Biochemist: The target is a DUF4440 domain-containing protein from Actinomycetes, possibly just one domain of it: MTSTDSTTSAPDAALAAVAALPARIVAAWADHDADRFADVFAEDGTMILPGLFRKGRENIRTHMAAAFAGPYKGTRVIGSPIDARLLGDGIALLITEGGILAPGETEASGDGAVRASWLAVEQDGQWRLAAYQNSPRGND

The starting design is a nanobody: EVQLVESGGGLVQPGRSLTLSCAASGFTVSSWWMGWYRQAPGKQRELVAAIWGSGINYADSVKGRFTISRDNAKNSIYLQMNSLRPEDTALYYCAAKRINSDNIYWGQGTQVTVSS

Here is the predicted structure of the unmutated complex.
């Protein structure tokens, strides 16, 4: 049967929604909006960076508010999906390349250039981060 | 071992200028985030100025009066403080970190006192 109904399968729709998560982080960071940044995470979500572990949306919000007033002030972030796959019903893993941009710069470099894993879960019809972790990309 | 050594603090009259220096070792200042913080008695430490890559930021209270700069050859950063006011009185700290890490390294601080 050749149908012209372009029905996106549930896995395709889920992966597209997961791949859109970085844009939410990028927008929140551009506005230095710690509330909007933290809202991307599940209530008990975790964020891991070198030397940092924060569990819970409120703890992430508080950390990011301080960071936007300190070392992240004036910075932007970028992140491009390079891999995405479902791990189960309502569970996905997204891999990105990108990083933190110094004020006025257009490329991530040095310690600001990272690869990241985004463990996403679907809750109440919305995809959110259960866990985020990154690692410096190095020279490759 | 990362080390930051501040110098250049002192007692000055309002309206005068001071230059603070921070000599860094154990890393290259050009590749790390570097900042000046200050802490007045009874107050929280606040970011005053920062430099990372080609980007520079200042606290609103010091814009137009303070200038941060970096000398890669001497592996140092500086804070030129002009038009000093009594409210600039504080212990000034040099700070450094890799931008994608929570670990901040601090110097011991250098006192700046602005009074008649």
């Amino acid at each position: 049967m050749t149908s012209t109904d372009s029905t996106t399968s549930a896995p395709d729709a889920a992966l597209a929604a997961v791949a859109a998560l970085p844009a939410r982080i990028v927008a929140a960071w551009a506005d230095h909006d710690a509330d909007r940044f933290a809202d991307v995470f599940a209530e008990d979500g975790t964020m891991i960076l070198p030397g940092l572990f924060r569990k819970g949306r409120e703890n992430i919000r508080t950390h990011m508010a301080a960071a936007f007033a300190g070392p992240y002030k004036g910075t932007r972030v970028i992140g491009s999906p390079i891999d995405a796959r479902l791990l189960g019903d309502g569970i996905a893993l997204l891999i990105t390349e990108g990083g933190i941009l110094a004020p006025g710069e257009t490329e991530a470099s040095g310690d600001g250039a990272v690869r990241a894993s985004w463990l996403a879960v679907e809750q109440d019809g919305q995809w959110r981060l259960a866990a985020y972790q990154n690692s410096p990309r190095g020279n490759d | 071992e990362v080390q930051l050594v501040e110098s250049g603090g002192g007692l000055v009259q309002p309206g005068r200028s001071l230059t603070l220096s921070c000599a860094a070792s154990g890393f290259t200042v050009s590749s790390w985030w570097m900042g000046w913080y200050r802490q007045a008695p009874g107050k929280q430490r606040e970011l005053v100025a920062a430099i990372w890559g080609s980007g520079i930021n200042y606290a609103d209270s010091v814009k137009g009066r303070f200038t941060i700069s970096r000398d890669n050859a001497k592996n140092s950063i500086y804070l030129q403080m002009n038009s000093l006011r009594p409210e600039d009185t504080a212990l000034y700290y040099c700070a450094a970190k890799r931008i994608n890490s929570d670990n901040i390294y601090w110097g011991q601080g250098t006192q700046v006192t602005v009074s008649s």

How does it sit on the target?

Structural biologist: Every structure and outcome here is a computed prediction, not a laboratory measurement. Numbering is sequential along each chain, with no antibody scheme.

The binder's Trp33 in CDR1, Leu47 in the framework and Lys97 in CDR3 gather around the target's Gly70 and Pro71. In CDR2, Asn57 and Tyr58 hydrogen-bond to target Lys73, Ser54 reaches target Glu105, and Trp52 lies against target Thr75, Ile100, Leu101 and Ala102. CDR3 also spans from target Asp111 to Pro50 and Leu52.

Biochemist: I'm tempted to drop Asp102→Ala from the panel. Would that mean missing a better binder?

Structural biologist: Yes, keep it; it is predicted to bind better. At this CDR3 position, both residues make a backbone-to-backbone hydrogen bond with target Pro50 and rest against target Leu52. Alanine probably helps by sparing a charge the cost of sitting beside a hydrophobic side chain. This mutant becomes the parent, the running best on which new substitutions are made.

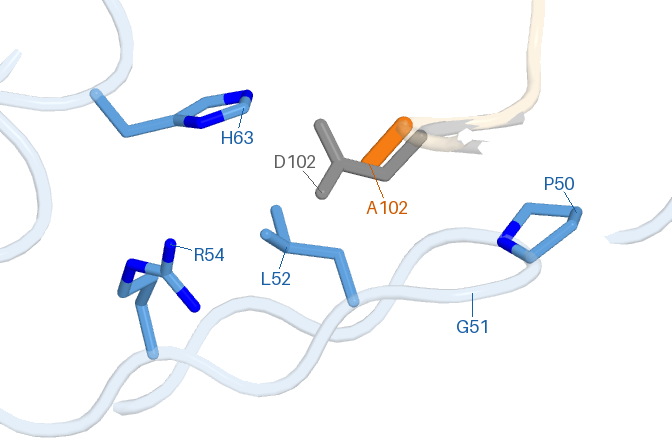
Binder Asp102→Ala near target Pro50, Gly51 and Leu52, with the old side chain gray, the new one orange and target residues blue. In every panel, a dashed line is a polar contact in that particular model; some don't hold up in repeat predictions, and the text doesn't count them.

Biochemist: If Ser54→Gly went into the binder, would the complex be more or less stable?

Structural biologist: About equally stable, as modelled, so the parent stays. Serine's backbone and side-chain hydrogen bonds to target Glu105 give way to a glancing contact, which suggests they contribute little.

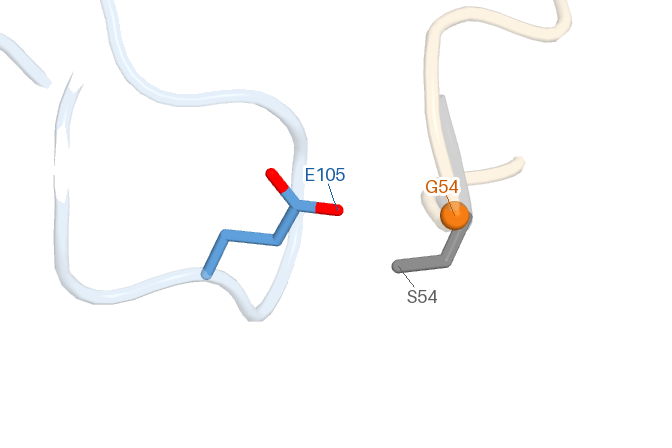
Binder Ser54→Gly beside target Glu105.

Biochemist: Is Ser54→Tyr harmful or helpful?

Structural biologist: Harmful, the prediction says. Tyrosine also gives up the bonds to target Glu105. Since glycine loses them without penalty, the likelier problem is accommodating a bulky ring in this part of CDR2.

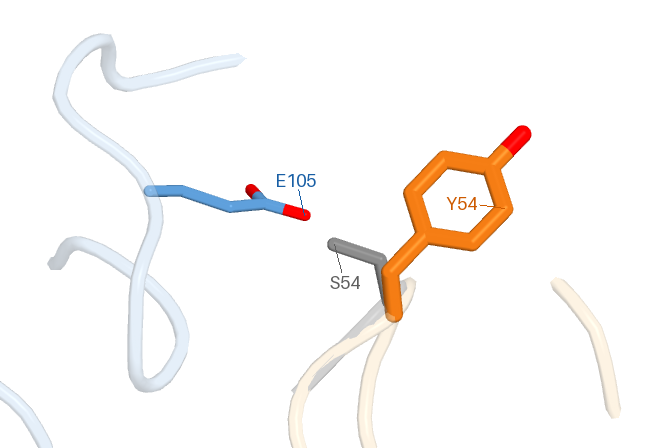
Binder Ser54→Tyr beside target Glu105.

Biochemist: What's your best estimate: does Trp33→Phe strengthen, weaken or preserve binding?

Structural biologist: It greatly weakens predicted binding. Tryptophan lies against target Pro71 and hydrogen-bonds to its backbone. Phenylalanine has a smaller ring and no NH to donate, which may explain the loss, but the mutant can't be placed reliably enough to read its contacts.

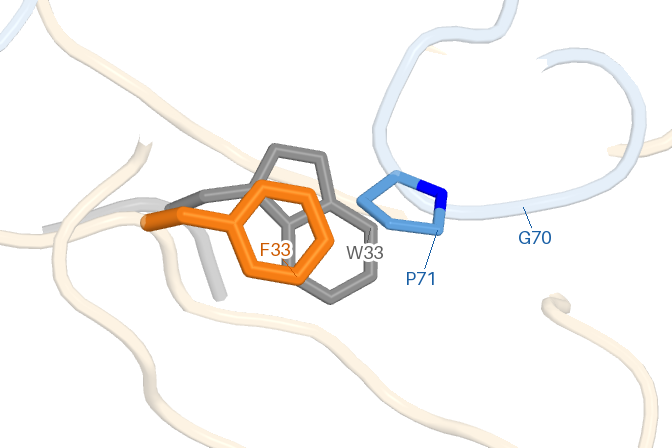
Binder Trp33→Phe with target Gly70 and Pro71.

Biochemist: Would I miss a better binder by dropping Ile99→Phe?

Structural biologist: No, drop it; computed binding declines sharply. This CDR3 isoleucine fits among target Pro71, Tyr72, Ile100 and Asp111. A rigid aromatic ring may be too large there, although the mutant's position on the target is too uncertain to confirm that.

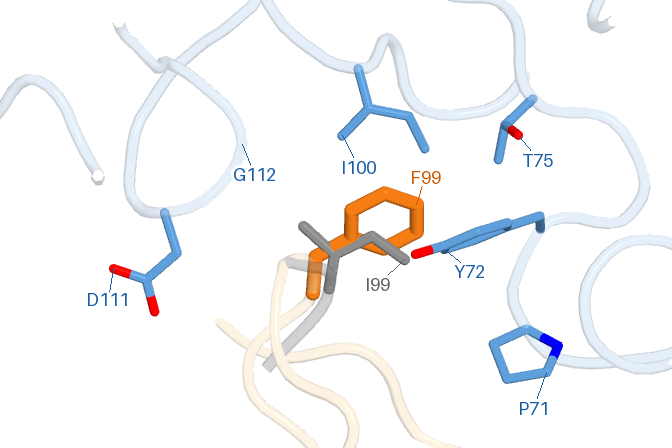
Binder Ile99→Phe among target Pro71, Tyr72, Ile100 and Asp111.

Biochemist: Would Ser101→Gly make the complex more or less stable?

Structural biologist: Much less stable, by prediction. Serine sits against target Pro50 and hydrogen-bonds to its backbone, whereas glycine only grazes target Pro50 and Tyr72. Binder Ile99 also shifts from target Tyr72 to Gly112, which binder Trp52 no longer contacts. Glycine's flexibility may unsettle CDR3.

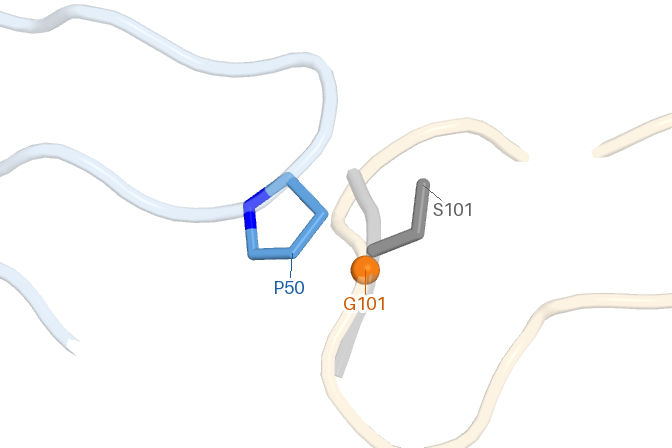
Binder Ser101→Gly beside target Pro50.

Biochemist: Does Ala59→Gln help or harm?

Structural biologist: Apparently neither, in the model, so alanine stays. Both residues merely brush target Lys73 from CDR2. Binder Trp52 loses target Gly112, and binder Ser101 loses its packing and hydrogen bond with target Pro50. That tolerance suggests the glycine penalty at binder position 101 involves more than those contacts.

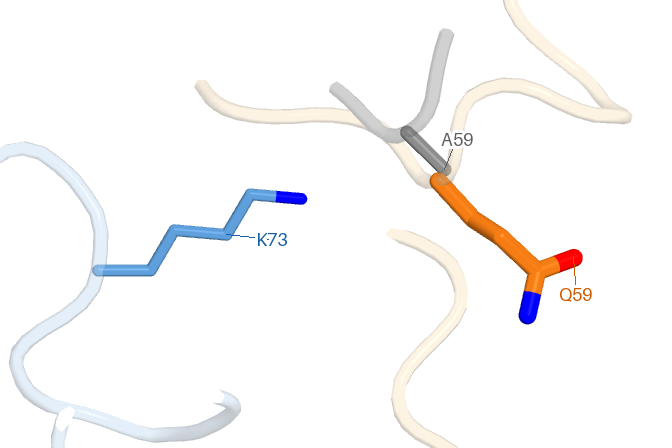
Binder Ala59→Gln near target Lys73.

Biochemist: Would you expect Gly53→Lys to strengthen, weaken or preserve binding?

Structural biologist: Strengthen it, by this prediction. Glycine hardly reaches target Glu105. Lysine extends from CDR2 along target Ala102 and Glu105, forms a salt bridge with that glutamate, and hydrogen-bonds to the backbone and side chain of target Ser109. Binder Ser54 loses its bonds to the glutamate, but a long, positive side chain seems to suit this acidic loop better. This mutant becomes the parent.

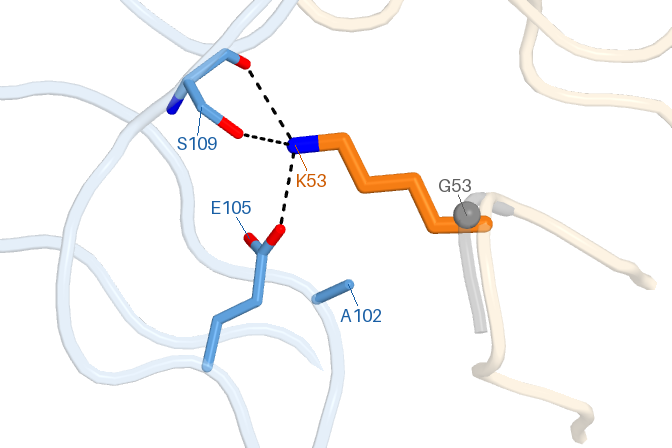
Binder Gly53→Lys with target Ala102, Glu105 and Ser109.

Biochemist: If I leave out Tyr58→Phe, am I passing up a better binder?

Structural biologist: No, it is predicted to bind about the same, and tyrosine stays. In this parent, tyrosine only skims target Lys73, while phenylalanine hydrogen-bonds to it through the binder's backbone. That bond needs no hydroxyl, so the hydroxyl looks dispensable.

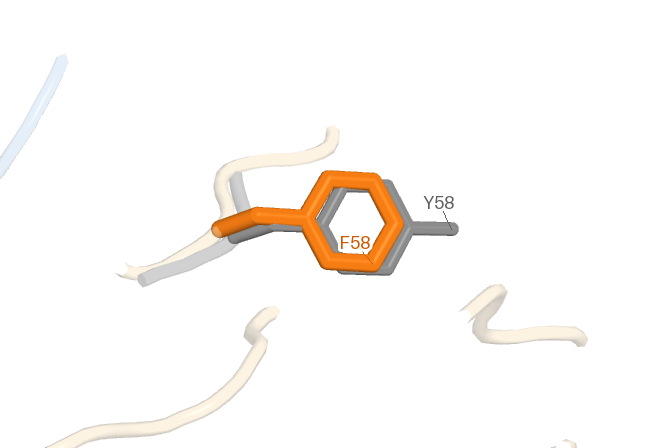
Binder Tyr58→Phe, with no target residue close enough to be drawn.

Biochemist: With Lys97→Met, is the complex more or less stable?

Structural biologist: Less stable, as computed. Both side chains lean on target Pro71, and binder Ile104 even gains contact with that proline. The contacts don't explain the decline.

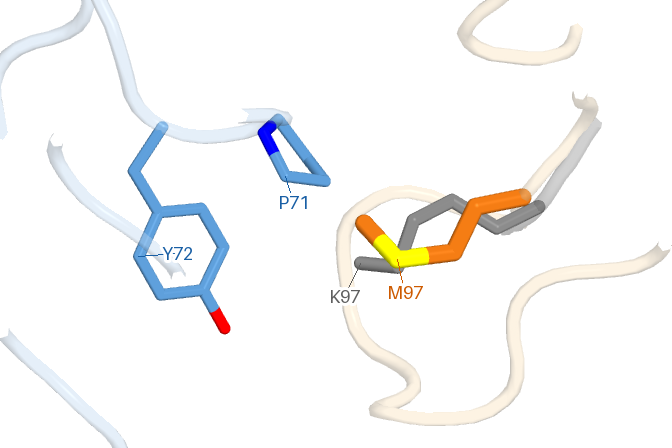
Binder Lys97→Met near target Pro71 and Tyr72.

Biochemist: Is Asn100→Leu harmful or helpful?

Structural biologist: Helpful, according to the prediction. In the parent, this CDR3 asparagine touches target Val114 and hydrogen-bonds to the backbone of target Asp111. Leucine trades that bond for broader packing against target Ile100, Asp111, Gly112, Val114 and Pro136. Binder Lys53 loses its bond to the target's Ser109 side chain, and binder Ile99 leaves target Asp111, but covering a largely hydrophobic patch probably outweighs those losses. Leucine is carried into the parent.

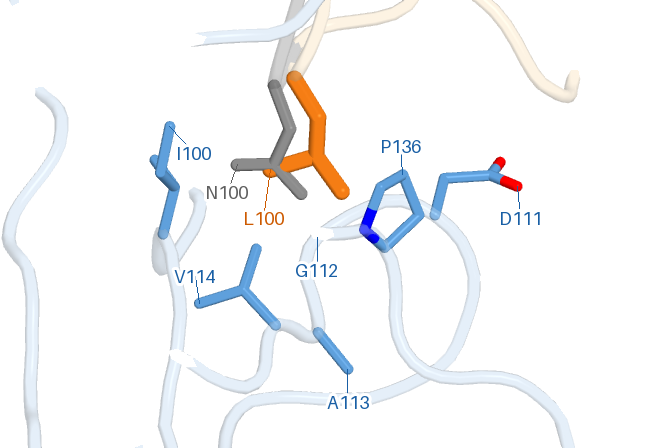
Binder Asn100→Leu among target Ile100, Asp111, Gly112, Val114 and Pro136.

Biochemist: And your estimate for Leu100→Asp: stronger, weaker or unchanged binding?

Structural biologist: Far weaker, as modelled. Leucine's packing disappears, leaving faint contacts with target Pro50, Asp111, Val114 and Pro136. Binder Lys53 and Ile99 regain the contacts they just lost, without rescuing it. A carboxylate probably suits neither the hydrophobic patch nor the nearby negative charge of target Asp111.

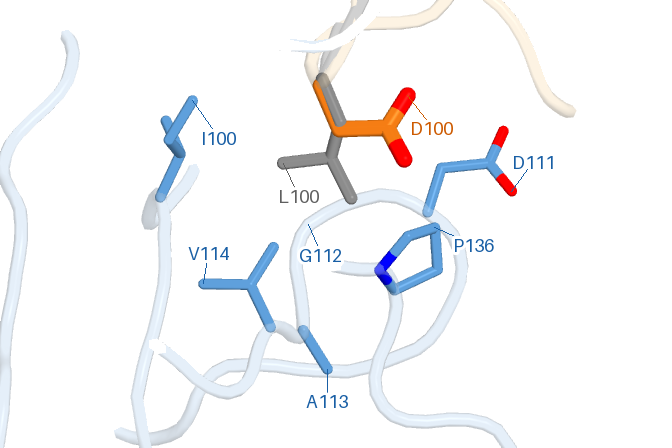
Binder Leu100→Asp among target Ile100, Asp111, Gly112, Val114 and Pro136.

Biochemist: Suppose I drop Asn57→Gln. Do I lose a better binder?

Structural biologist: No, predicted binding declines. Asparagine rests on target Lys73 and hydrogen-bonds to its backbone. Glutamine touches target Lys73 and Gly74 but lacks the bond, perhaps because its extra methylene carries the amide too far.

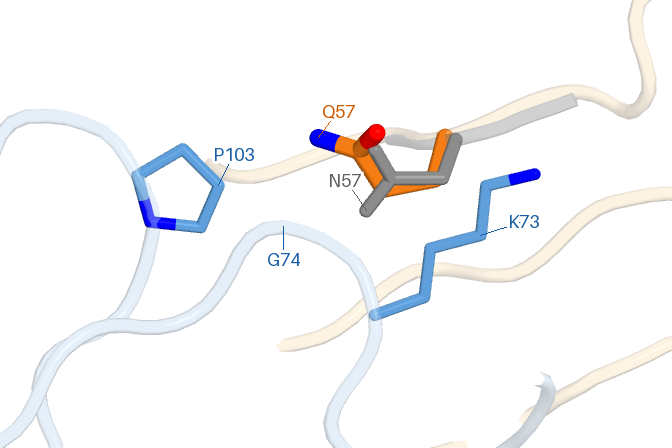
Binder Asn57→Gln with target Lys73, Gly74 and Pro103.

Biochemist: Would Lys97→Asn leave the complex more or less stable?

Structural biologist: Far less stable, in the prediction. Contact with target Pro71 persists, but the surroundings shift. Binder Trp33, Leu47 and Ile99 gain contacts with target Gly70, Lys73 and Tyr72, respectively. Meanwhile, binder Trp52 loses target Leu101, and binder Leu100 loses target Asp111 and Gly112. Taken with methionine, this suggests that both lysine's charge and its length matter.

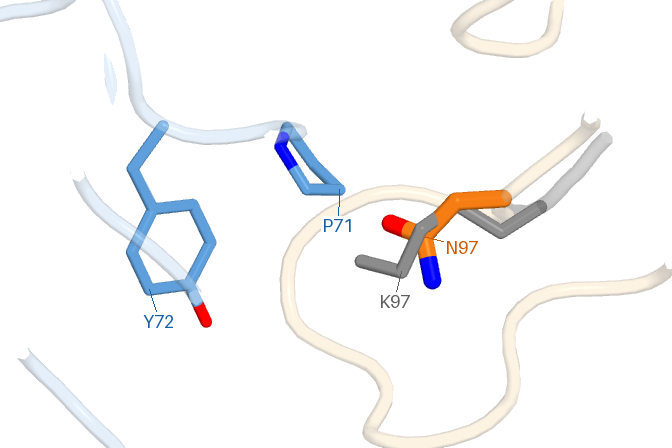
Binder Lys97→Asn near target Pro71 and Tyr72.

Biochemist: Is Ala59→Gly helpful or harmful?

Structural biologist: Neither, as far as the prediction shows, so the parent stays. Alanine's marginal contact with target Lys73 goes, and glycine makes no consistent contact. As with glutamine, the position looks peripheral.

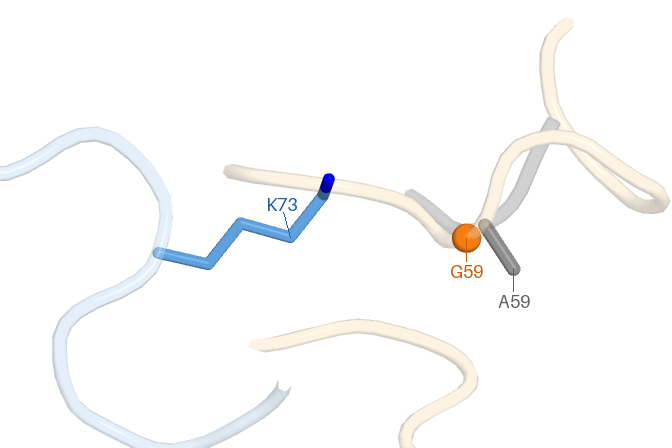
Binder Ala59→Gly near target Lys73.

Biochemist: Which design ranks highest overall?

Structural biologist: The one carrying Asp102→Ala, Gly53→Lys and Asn100→Leu: EVQLVESGGGLVQPGRSLTLSCAASGFTVSSWWMGWYRQAPGKQRELVAAIWKSGINYADSVKGRFTISRDNAKNSIYLQMNSLRPEDTALYYCAAKRILSANIYWGQGTQVTVSS

It ranks far above the starting design, and its interface is predicted with confidence.

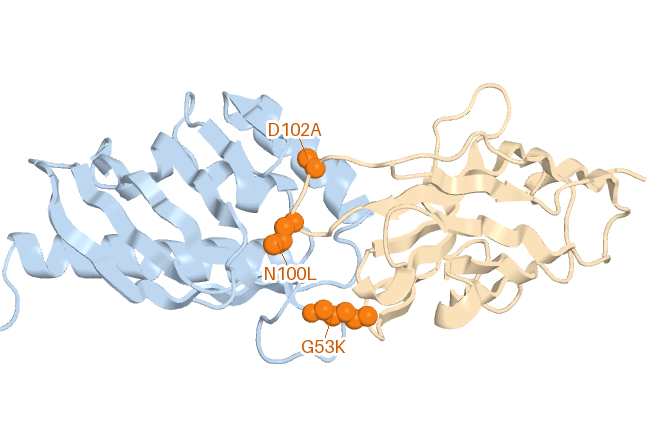
The whole final complex, with the target pale blue, the binder pale orange and the substituted binder side chains Lys53, Leu100 and Ala102 as orange spheres.

Biochemist: So what does this target want from a binder?

Structural biologist: Around the target's Pro71 loop, the predictions favor closely matched binder residues: tryptophan at 33 for its broad ring and hydrogen-bond donor, a short amide at 57, and a long, positive lysine at 97. In CDR3, they also favor branched aliphatic side chains at 99 and 100 against the target's patch around Ile100, serine over glycine at 101, and a small, neutral alanine at 102 beside target Leu52.

Positive charges meet the acidic loop, with binder Lys53 at target Glu105 and binder Arg98 at target Asp111, while binder Trp52 supplies broad packing nearby. The case for binder Arg98, Trp52 and Leu47 rests on contacts alone.

In the binder, the predictions disfavor tyrosine at 54, phenylalanine at 33 or 99, a longer amide at 57, methionine or asparagine at 97, and aspartate at 100 or 102. They tolerate glycine at 54, phenylalanine at 58, and glutamine or glycine at 59, without any clear gain.